# Shaping a minibinder for a DUF177 domain-containing protein

How can a small helical protein grip a surface that is both acidic and greasy? The target, a DUF177 domain-containing protein from Boudabousia liubingyangii, offers carboxylates that need partners alongside leucines that need shelter from water.

Target: MLIPIAQILREPQVPHDLELDLDVTEDWRTEYAHFVPGIYPLDLTVTASDGGVLVHAQTELDYQAECSRCVTEFEVPVEIELSEYYTTEARVAAALEEGDEDAENWPTHNGESFDLLPRLREEAILALPLLPLCEPDCEGLCADCGEPYRDLPEDHEHEVLDPRMAALKDFFKDSES

Starting 76-residue minibinder: DDEEIVIMFKEIQKVVKEIRDYLKSSKNSEKAKKLFKQNNKLRKILKILKEEGKLSDESKKIVKNAIKSLKELENK

Modelled complex:
Amino acid sequence: MLIPIAQILREPQVPHDLELDLDVTEDWRTEYAHFVPGIYPLDLTVTASDGGVLVHAQTELDYQAECSRCVTEFEVPVEIELSEYYTTEARVAAALEEGDEDAENWPTHNGESFDLLPRLREEAILALPLLPLCEPDCEGLCADCGEPYRDLPEDHEHEVLDPRMAALKDFFKDSES
Amino acid sequence: DDEEIVIMFKEIQKVVKEIRDYLKSSKNSEKAKKLFKQNNKLRKILKILKEEGKLSDESKKIVKNAIKSLKELENK
């Protein structure tokens, strides 16, 4: 997703607002959750500063996941925001020569454009939860019957008998009474 | 263990978000450059935590330093 900046670079410290369409593809996913593929509105502000560009991006994406506690599949929106500074290859090279090894990971532009997608996708993936929950207070499943607690009546009860205890019950017979 | 990792991930995400919000409104390029570098390291730490489920002592120090930087900004 290349954003042209040649004209922006000629207007230092002037913010430029862009409204773009973001194409979310099937590879925007983790093991536990994935964004719903499709076209989403994306707001982008780009400001030239000190030979680079300050970038702020904002969108709201829908993701699907399986709840970690009750195994219910759900779909919810999440706000994705990125704030980044795209520098130049020359500055990366200079910083590397000065011993700043982190500089190899700085994002760059080439004077004509920068690619927003790698950083935006990375930010979106990092916004996905490690432990997805269908609700913040999800109680999960009843250990005895395997049903979500929210689907069970308040007065439901199960015999509190571990299968291993059941197998050993004849060993621990009550007294010969 | 898993619960501790989730809490740590959420706290670091919160720090990343707060730095991002400051950077959105900031015009001070020297503080902004430091904060961009700190946030870049925090995003890598989140990736490592997500993939490996643990953080080194060096990574924890980086998180602490980023929180200190935020507190210094709030002091103004």

All structures and binding outcomes here are computed rather than measured. Each round makes substitutions in the working design, the best binder so far, and is judged against it.

## Round 1

Problem: Is K24->R, in helix 1, predicted to make the association less stable?

Solution: No, predicted stability is about the same. Lysine rests against target H56, while arginine instead forms a salt bridge with target E81, apparently an even trade. K24 stays.

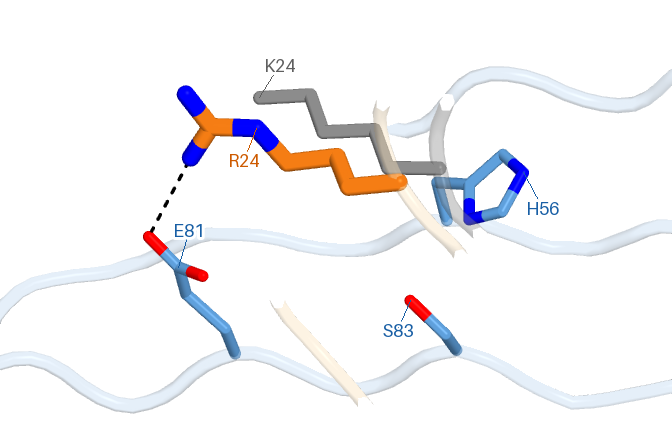
K24->R near target H56 and E81, with the old side chain gray, the new one orange and target residues blue. The close-ups each come from a single predicted structure, whose polar contacts are dashed; the text counts only contacts that most of the models share.

## Round 2

Problem: Does F9->S/K37->Y/L46->Q/K47->N improve predicted recognition of the target?

Solution: No, predicted recognition worsens. Originally, F9, K37 and L46 lie against target L130, W106 and L126, respectively, and K47 grazes L126. The variant cannot be placed reliably. Lost hydrophobic cover may matter, but no single substitution can be blamed.

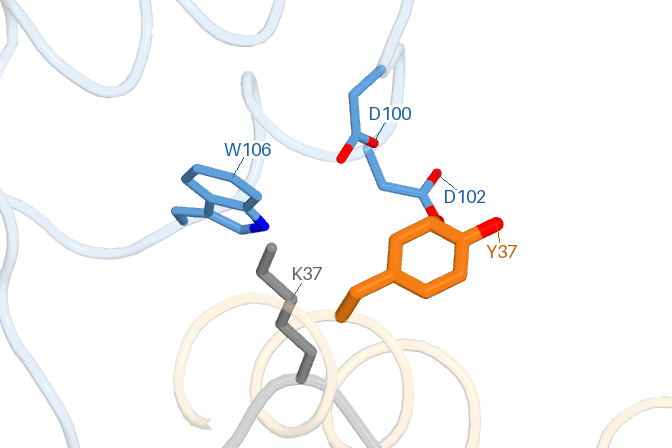
K37->Y beside target D100, D102 and W106.

## Round 3

Problem: Does the N40->Y variant, altered in helix 2, show enhanced predicted affinity?

Solution: No, predicted affinity is diminished. Asparagine hydrogen-bonds to target R119, whereas the tyrosine variant has no dependable binding geometry. The large ring may crowd this polar spot.

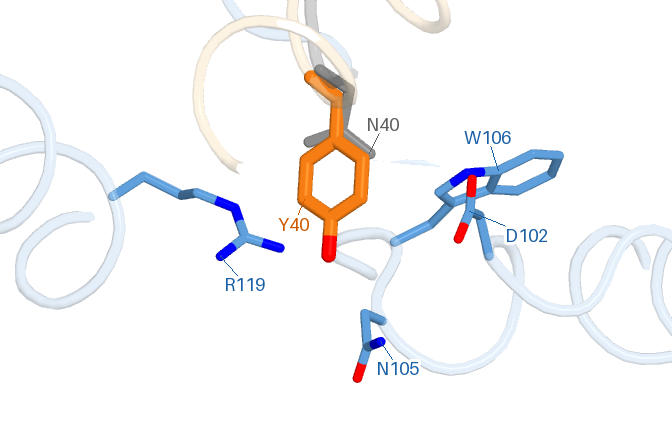
N40->Y near target W106 and R119.

## Round 4

Problem: Evaluate F36->Y in helix 2: better binder, worse binder, or equivalent?

Solution: Equivalent, by prediction. Both rings lie on target strand residues L54, E84 and Y85, and tyrosine also reaches S83. The hydroxyl seems merely tolerated, so F36 stays.

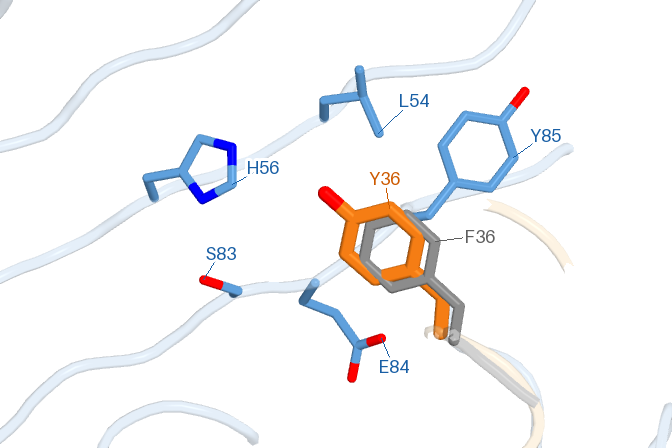
F36->Y against target L54, E84 and Y85.

## Round 5

Problem: Is the predicted effect of K24->E on affinity enhancing, neutral, or detrimental?

Solution: Detrimental, in the prediction. Lysine contacts target H56, but with glutamate the binder's placement becomes uncertain. Since arginine is tolerated here, repulsion from nearby target E81 is a likely cause.

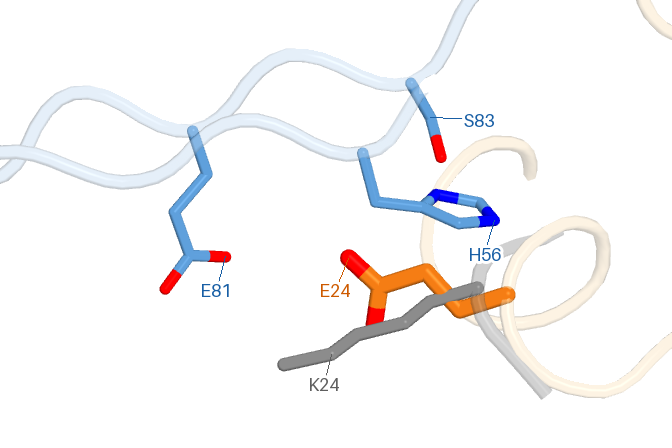
K24->E near target H56 and E81.

## Round 6

Problem: Does F9->L, in helix 1, destabilize the modelled association?

Solution: Yes, the modelled association becomes less stable, and no convincing arrangement emerges. Phenylalanine covers target L130. Leucine is also hydrophobic, so the ring's reach or flat shape probably matters.

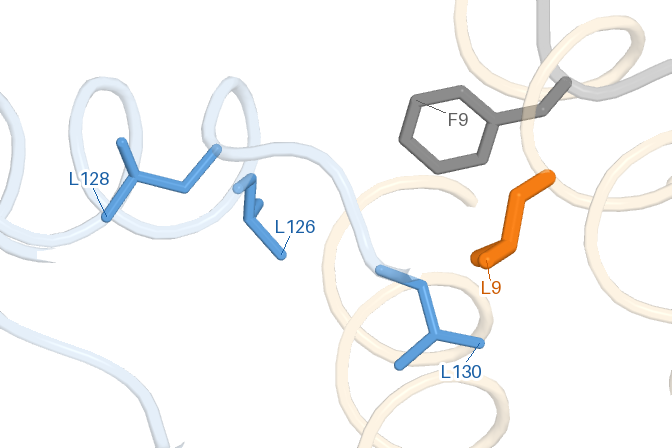
F9->L beside target L126 and L130.

## Round 7

Problem: Is V16->N, in helix 1, expected to improve recognition?

Solution: No, predicted recognition is unaffected. Valine only brushes target E123, and asparagine makes no lasting contact. Elsewhere, binder K17 replaces R20 in a salt bridge to target E81, binder R43 gains target E122, and binder N40 loses its hydrogen bond. These shifts may cancel, and V16 stays.

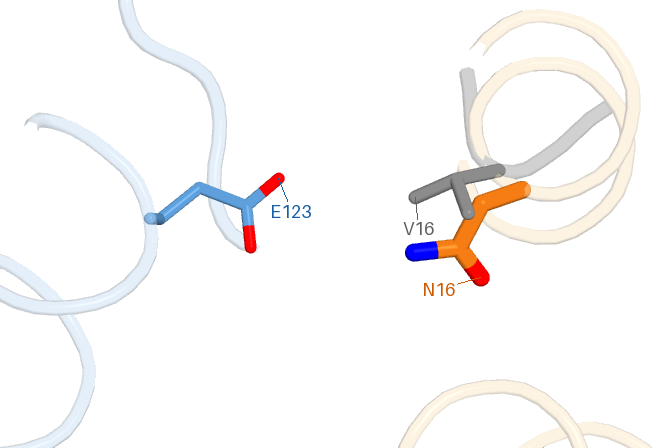
V16->N near target E123.

## Round 8

Problem: Does R20->M/K24->H/R43->K enhance predicted affinity over the working design?

Solution: No, predicted affinity falls, and the variant's position is unresolved. Binder R20 ordinarily bridges target E81 and E123 and hydrogen-bonds to the strand backbone, K24 touches H56, and R43 bridges E84 and E123. Methionine cannot supply R20's polar bonds, a plausible but unisolated cause.

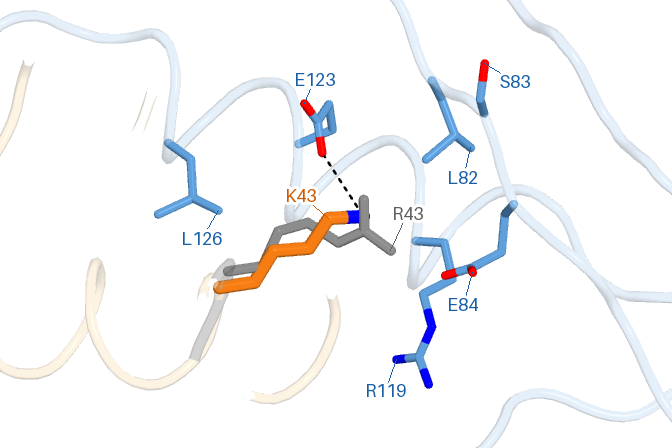
R43->K among target E84, R119 and E123.

## Round 9

Problem: Evaluate F9->Y/R20->K/K24->R/K44->L: better, worse, or equivalent?

Solution: Equivalent in predicted binding. Y9 keeps target L130 and adds a hydrogen bond to the L126 backbone. K20 retains the E123 salt bridge but loses the one to E81, which R24 picks up. L44 touches target N105, as lysine does. Gains may offset losses, and none of these substitutions is retained.

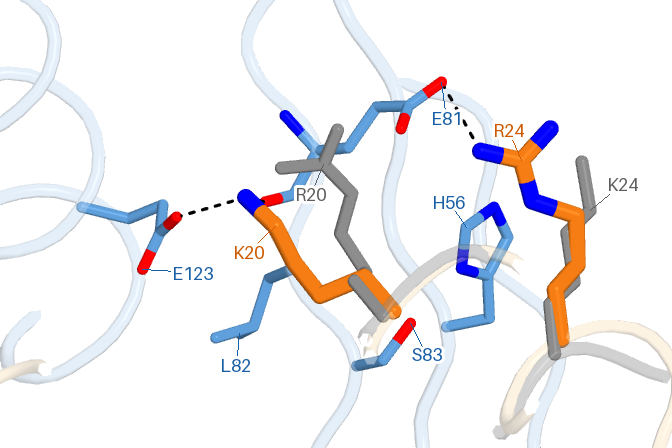
R20->K/K24->R near target E81, S83 and E123.

## Round 10

Problem: Classify the predicted effect of L23->Y/F36->D/N40->F: enhancing, neutral, or detrimental?

Solution: Detrimental to predicted affinity, with no trustworthy docking. Binder L23 hardly reaches target S83, but F36 covers the strands and N40 bonds to target R119. Aspartate would put negative charge beside target E84, and F40 may crowd its surroundings as suspected for Y40.

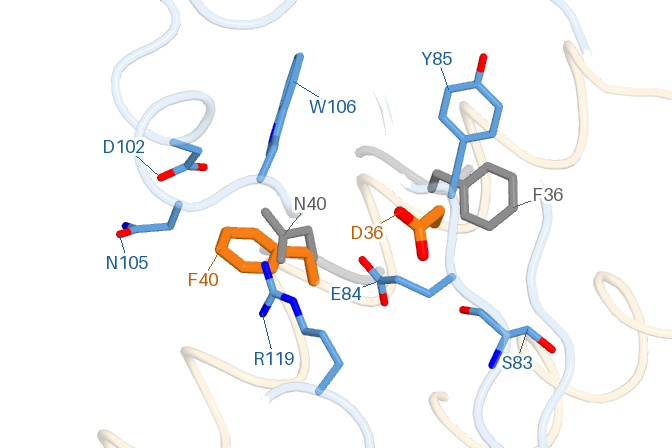
N40->F/F36->D near target E84, Y85 and R119.

## Round 11

Problem: Does F36->Y/K41->A/R43->Q/K50->E make the predicted association less stable?

Solution: Yes, it is predicted to be less stable, and its geometry is unclear. Y36 is tolerated alone, which points toward the lost positive charges. In the working design, K41 meets target D102, R43 pairs with E84 and E123, and K50 bonds to the I125 backbone.

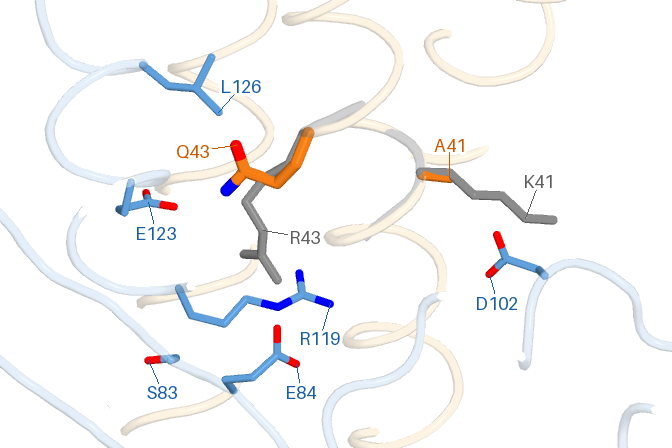
R43->Q/K41->A near target E84, D102 and E123, with the variant superimposed on the earlier design's pose.

## Round 12

Problem: Does V6->A, early in helix 1, confer improved recognition in the model?

Solution: Yes, modelled recognition improves, and A6 joins the working design. Both side chains touch target L131, so the contacts do not explain the gain. Alanine's smaller size or stronger helix preference may help.

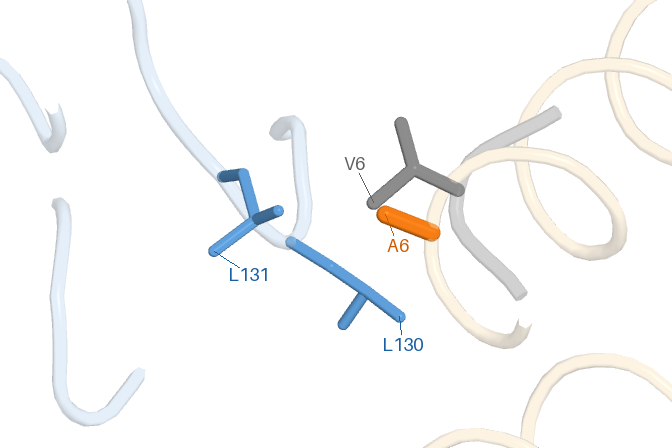
V6->A beside target L130 and L131.

## Round 13

Problem: Does F36->E/K37->Y/K44->Y show enhanced predicted affinity?

Solution: No, predicted affinity is greatly diminished, leaving no credible placement. The substitutions remove the ring on target L54 and Y85, the lysine against W106, and K44's current salt bridge to D102. Helix 2 probably becomes less complementary in both shape and charge.

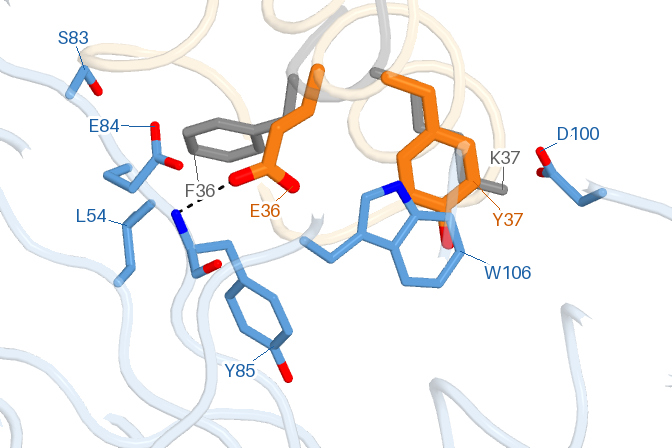
F36->E/K37->Y near target L54, E84 and W106.

## Round 14

Problem: Evaluate F9->Y on its own: better binder, worse binder, or equivalent?

Solution: A better binder, by prediction, so Y9 is carried forward. The ring still covers target L130 and now hydrogen-bonds to the L126 backbone. This apparently outweighs losing binder L46's contact with L126 and binder R20's backbone bond to target S83. Round 9's companion substitutions may mask the benefit.

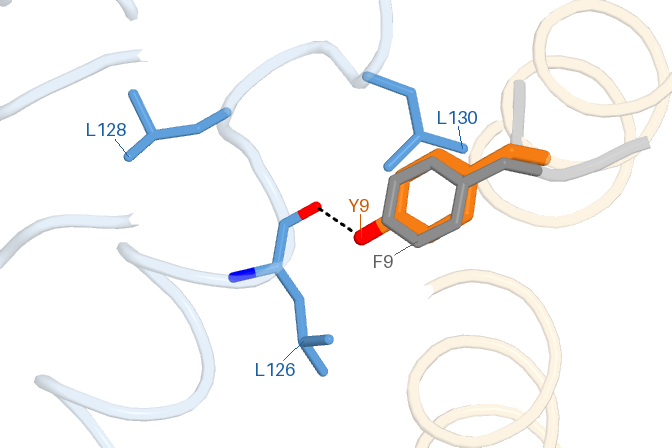
F9->Y beside target L126 and L130.

## Round 15

Problem: Classify the predicted effect of D2->M/N40->H/K41->R/R43->K: enhancing, neutral, or detrimental?

Solution: Enhancing, in the prediction, and all four enter the working design. Where aspartate skims target L131, M2 lies against Y32 and L130. N40 is by now only loosely engaged, whereas H40 hydrogen-bonds to target E84. R41 adds a salt bridge to its D102 contact. K43 gives up E84 and the S83 backbone but keeps E123 and L126. Credit cannot be divided among them.

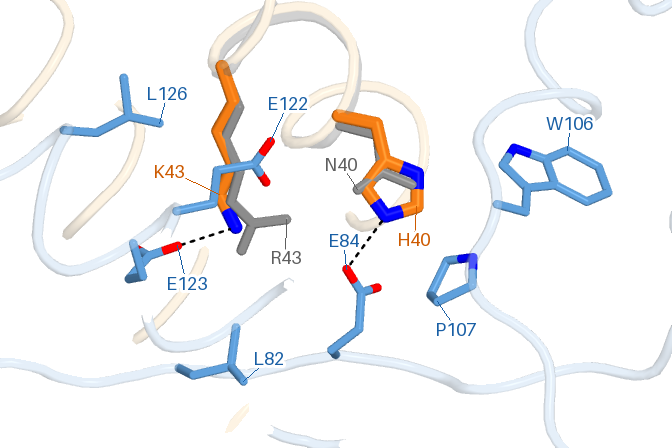
R43->K/N40->H near target E84, E123 and L126.

## Round 16

Problem: Is A6->M/D21->R/L23->H/F36->Y expected to destabilize the association?

Solution: Yes, the predicted association is far less stable and has no well-defined arrangement. Binder A6 touches target L131, D21 sits near like-charged E81, L23 skims H56 and S83, and F36 covers the strands. Removing the repulsion at 21 does not rescue the set. Bulk at 6 is one suspect, given round 12.

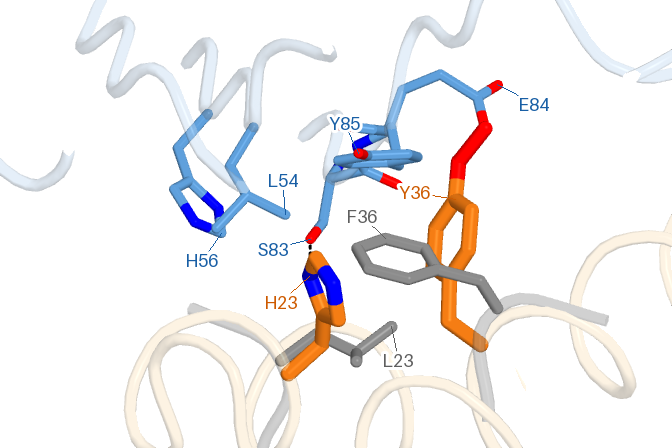
F36->Y/L23->H near target L54, H56 and S83.

## Round 17

Problem: Does M2->W/K24->Q/K47->Y/K50->F improve predicted recognition?

Solution: No, predicted recognition worsens sharply. W2 keeps target L130 but loses Y32, while F50 adds T30 and Y32 to lysine's L130 contact. Q24 and Y47 forfeit the salt bridges their lysines now make to target E81 and E122, and binder E3 loses its bridge to target R69. Extra aromatic surface seemingly cannot replace these charge pairs.

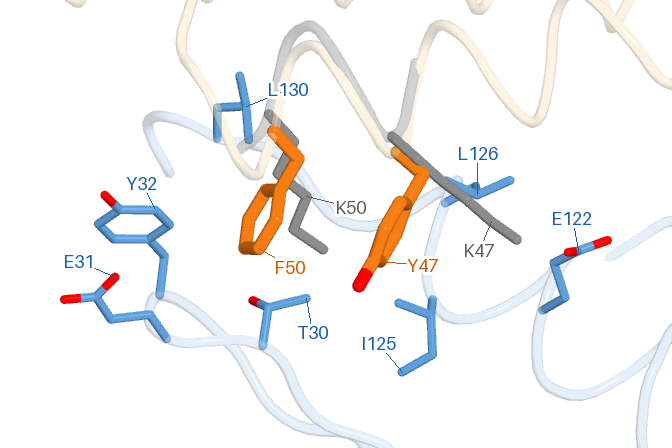
K50->F/K47->Y near target Y32, E122 and L130.

## Round 18

Problem: Does I5->L/N39->L/L49->I enhance predicted affinity over the working design?

Solution: Yes, predicted affinity is enhanced, and all three are kept. L5 and I49 settle against target L130, which their predecessors graze or miss. L39 lightly touches target S83, where asparagine has no steady partner. Binder A6 also gains L130, and K17 replaces R20 in the E81 salt bridge. Fuller burial of L130 may explain the group's gain.

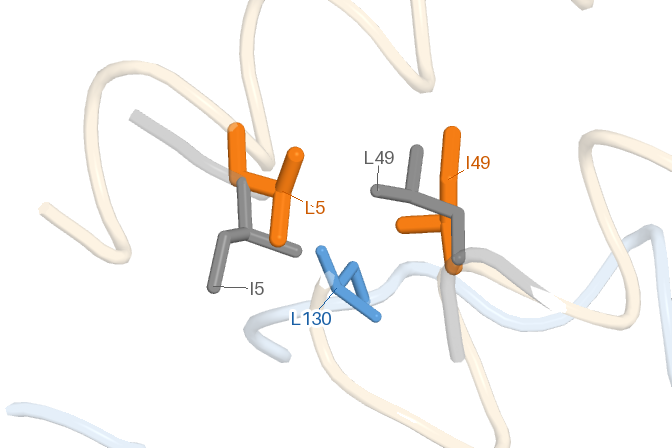
I5->L/L49->I around target L130.

## What this target wants

The round 18 design is the best overall, with a confidently modelled interface and far better predicted binding than the start.

Final design: DMEELAIMYKEIQKVVKEIRDYLKSSKNSEKAKKLFKQLHRLKKILKIIKEEGKLSDESKKIVKNAIKSLKELENK

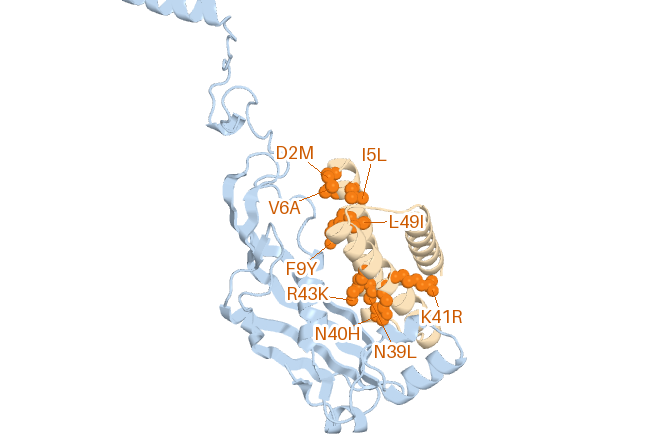
The final complex, with the target pale blue, the binder pale orange and side chains that differ from the start as orange spheres.

The predictions favor a hydrophobic cluster around target L130 and L131, built from binder M2, L5, A6, Y9 and I49. Single substitutions support a small residue at 6 and tyrosine at 9, which joins Q13 in bonding to the target's L126 backbone. Binder K50 anchors the neighboring backbone, and phenylalanine or tyrosine at 36 covers the target's strands.

They also favor positive side chains facing the acids: binder K17 and K24 at target E81, R20 and K43 at E123, and K37 and R41 around D100 and D102. Binder H40 supplies a hydrogen bond to target E84, though its benefit is seen only in combination.

The predictions argue against leucine at binder position 9, glutamate at 24 and tyrosine at 40. Less certainly, because the evidence comes from grouped substitutions, they discourage acids at 36, bulk at 6, and trading interface lysines or arginines for uncharged residues.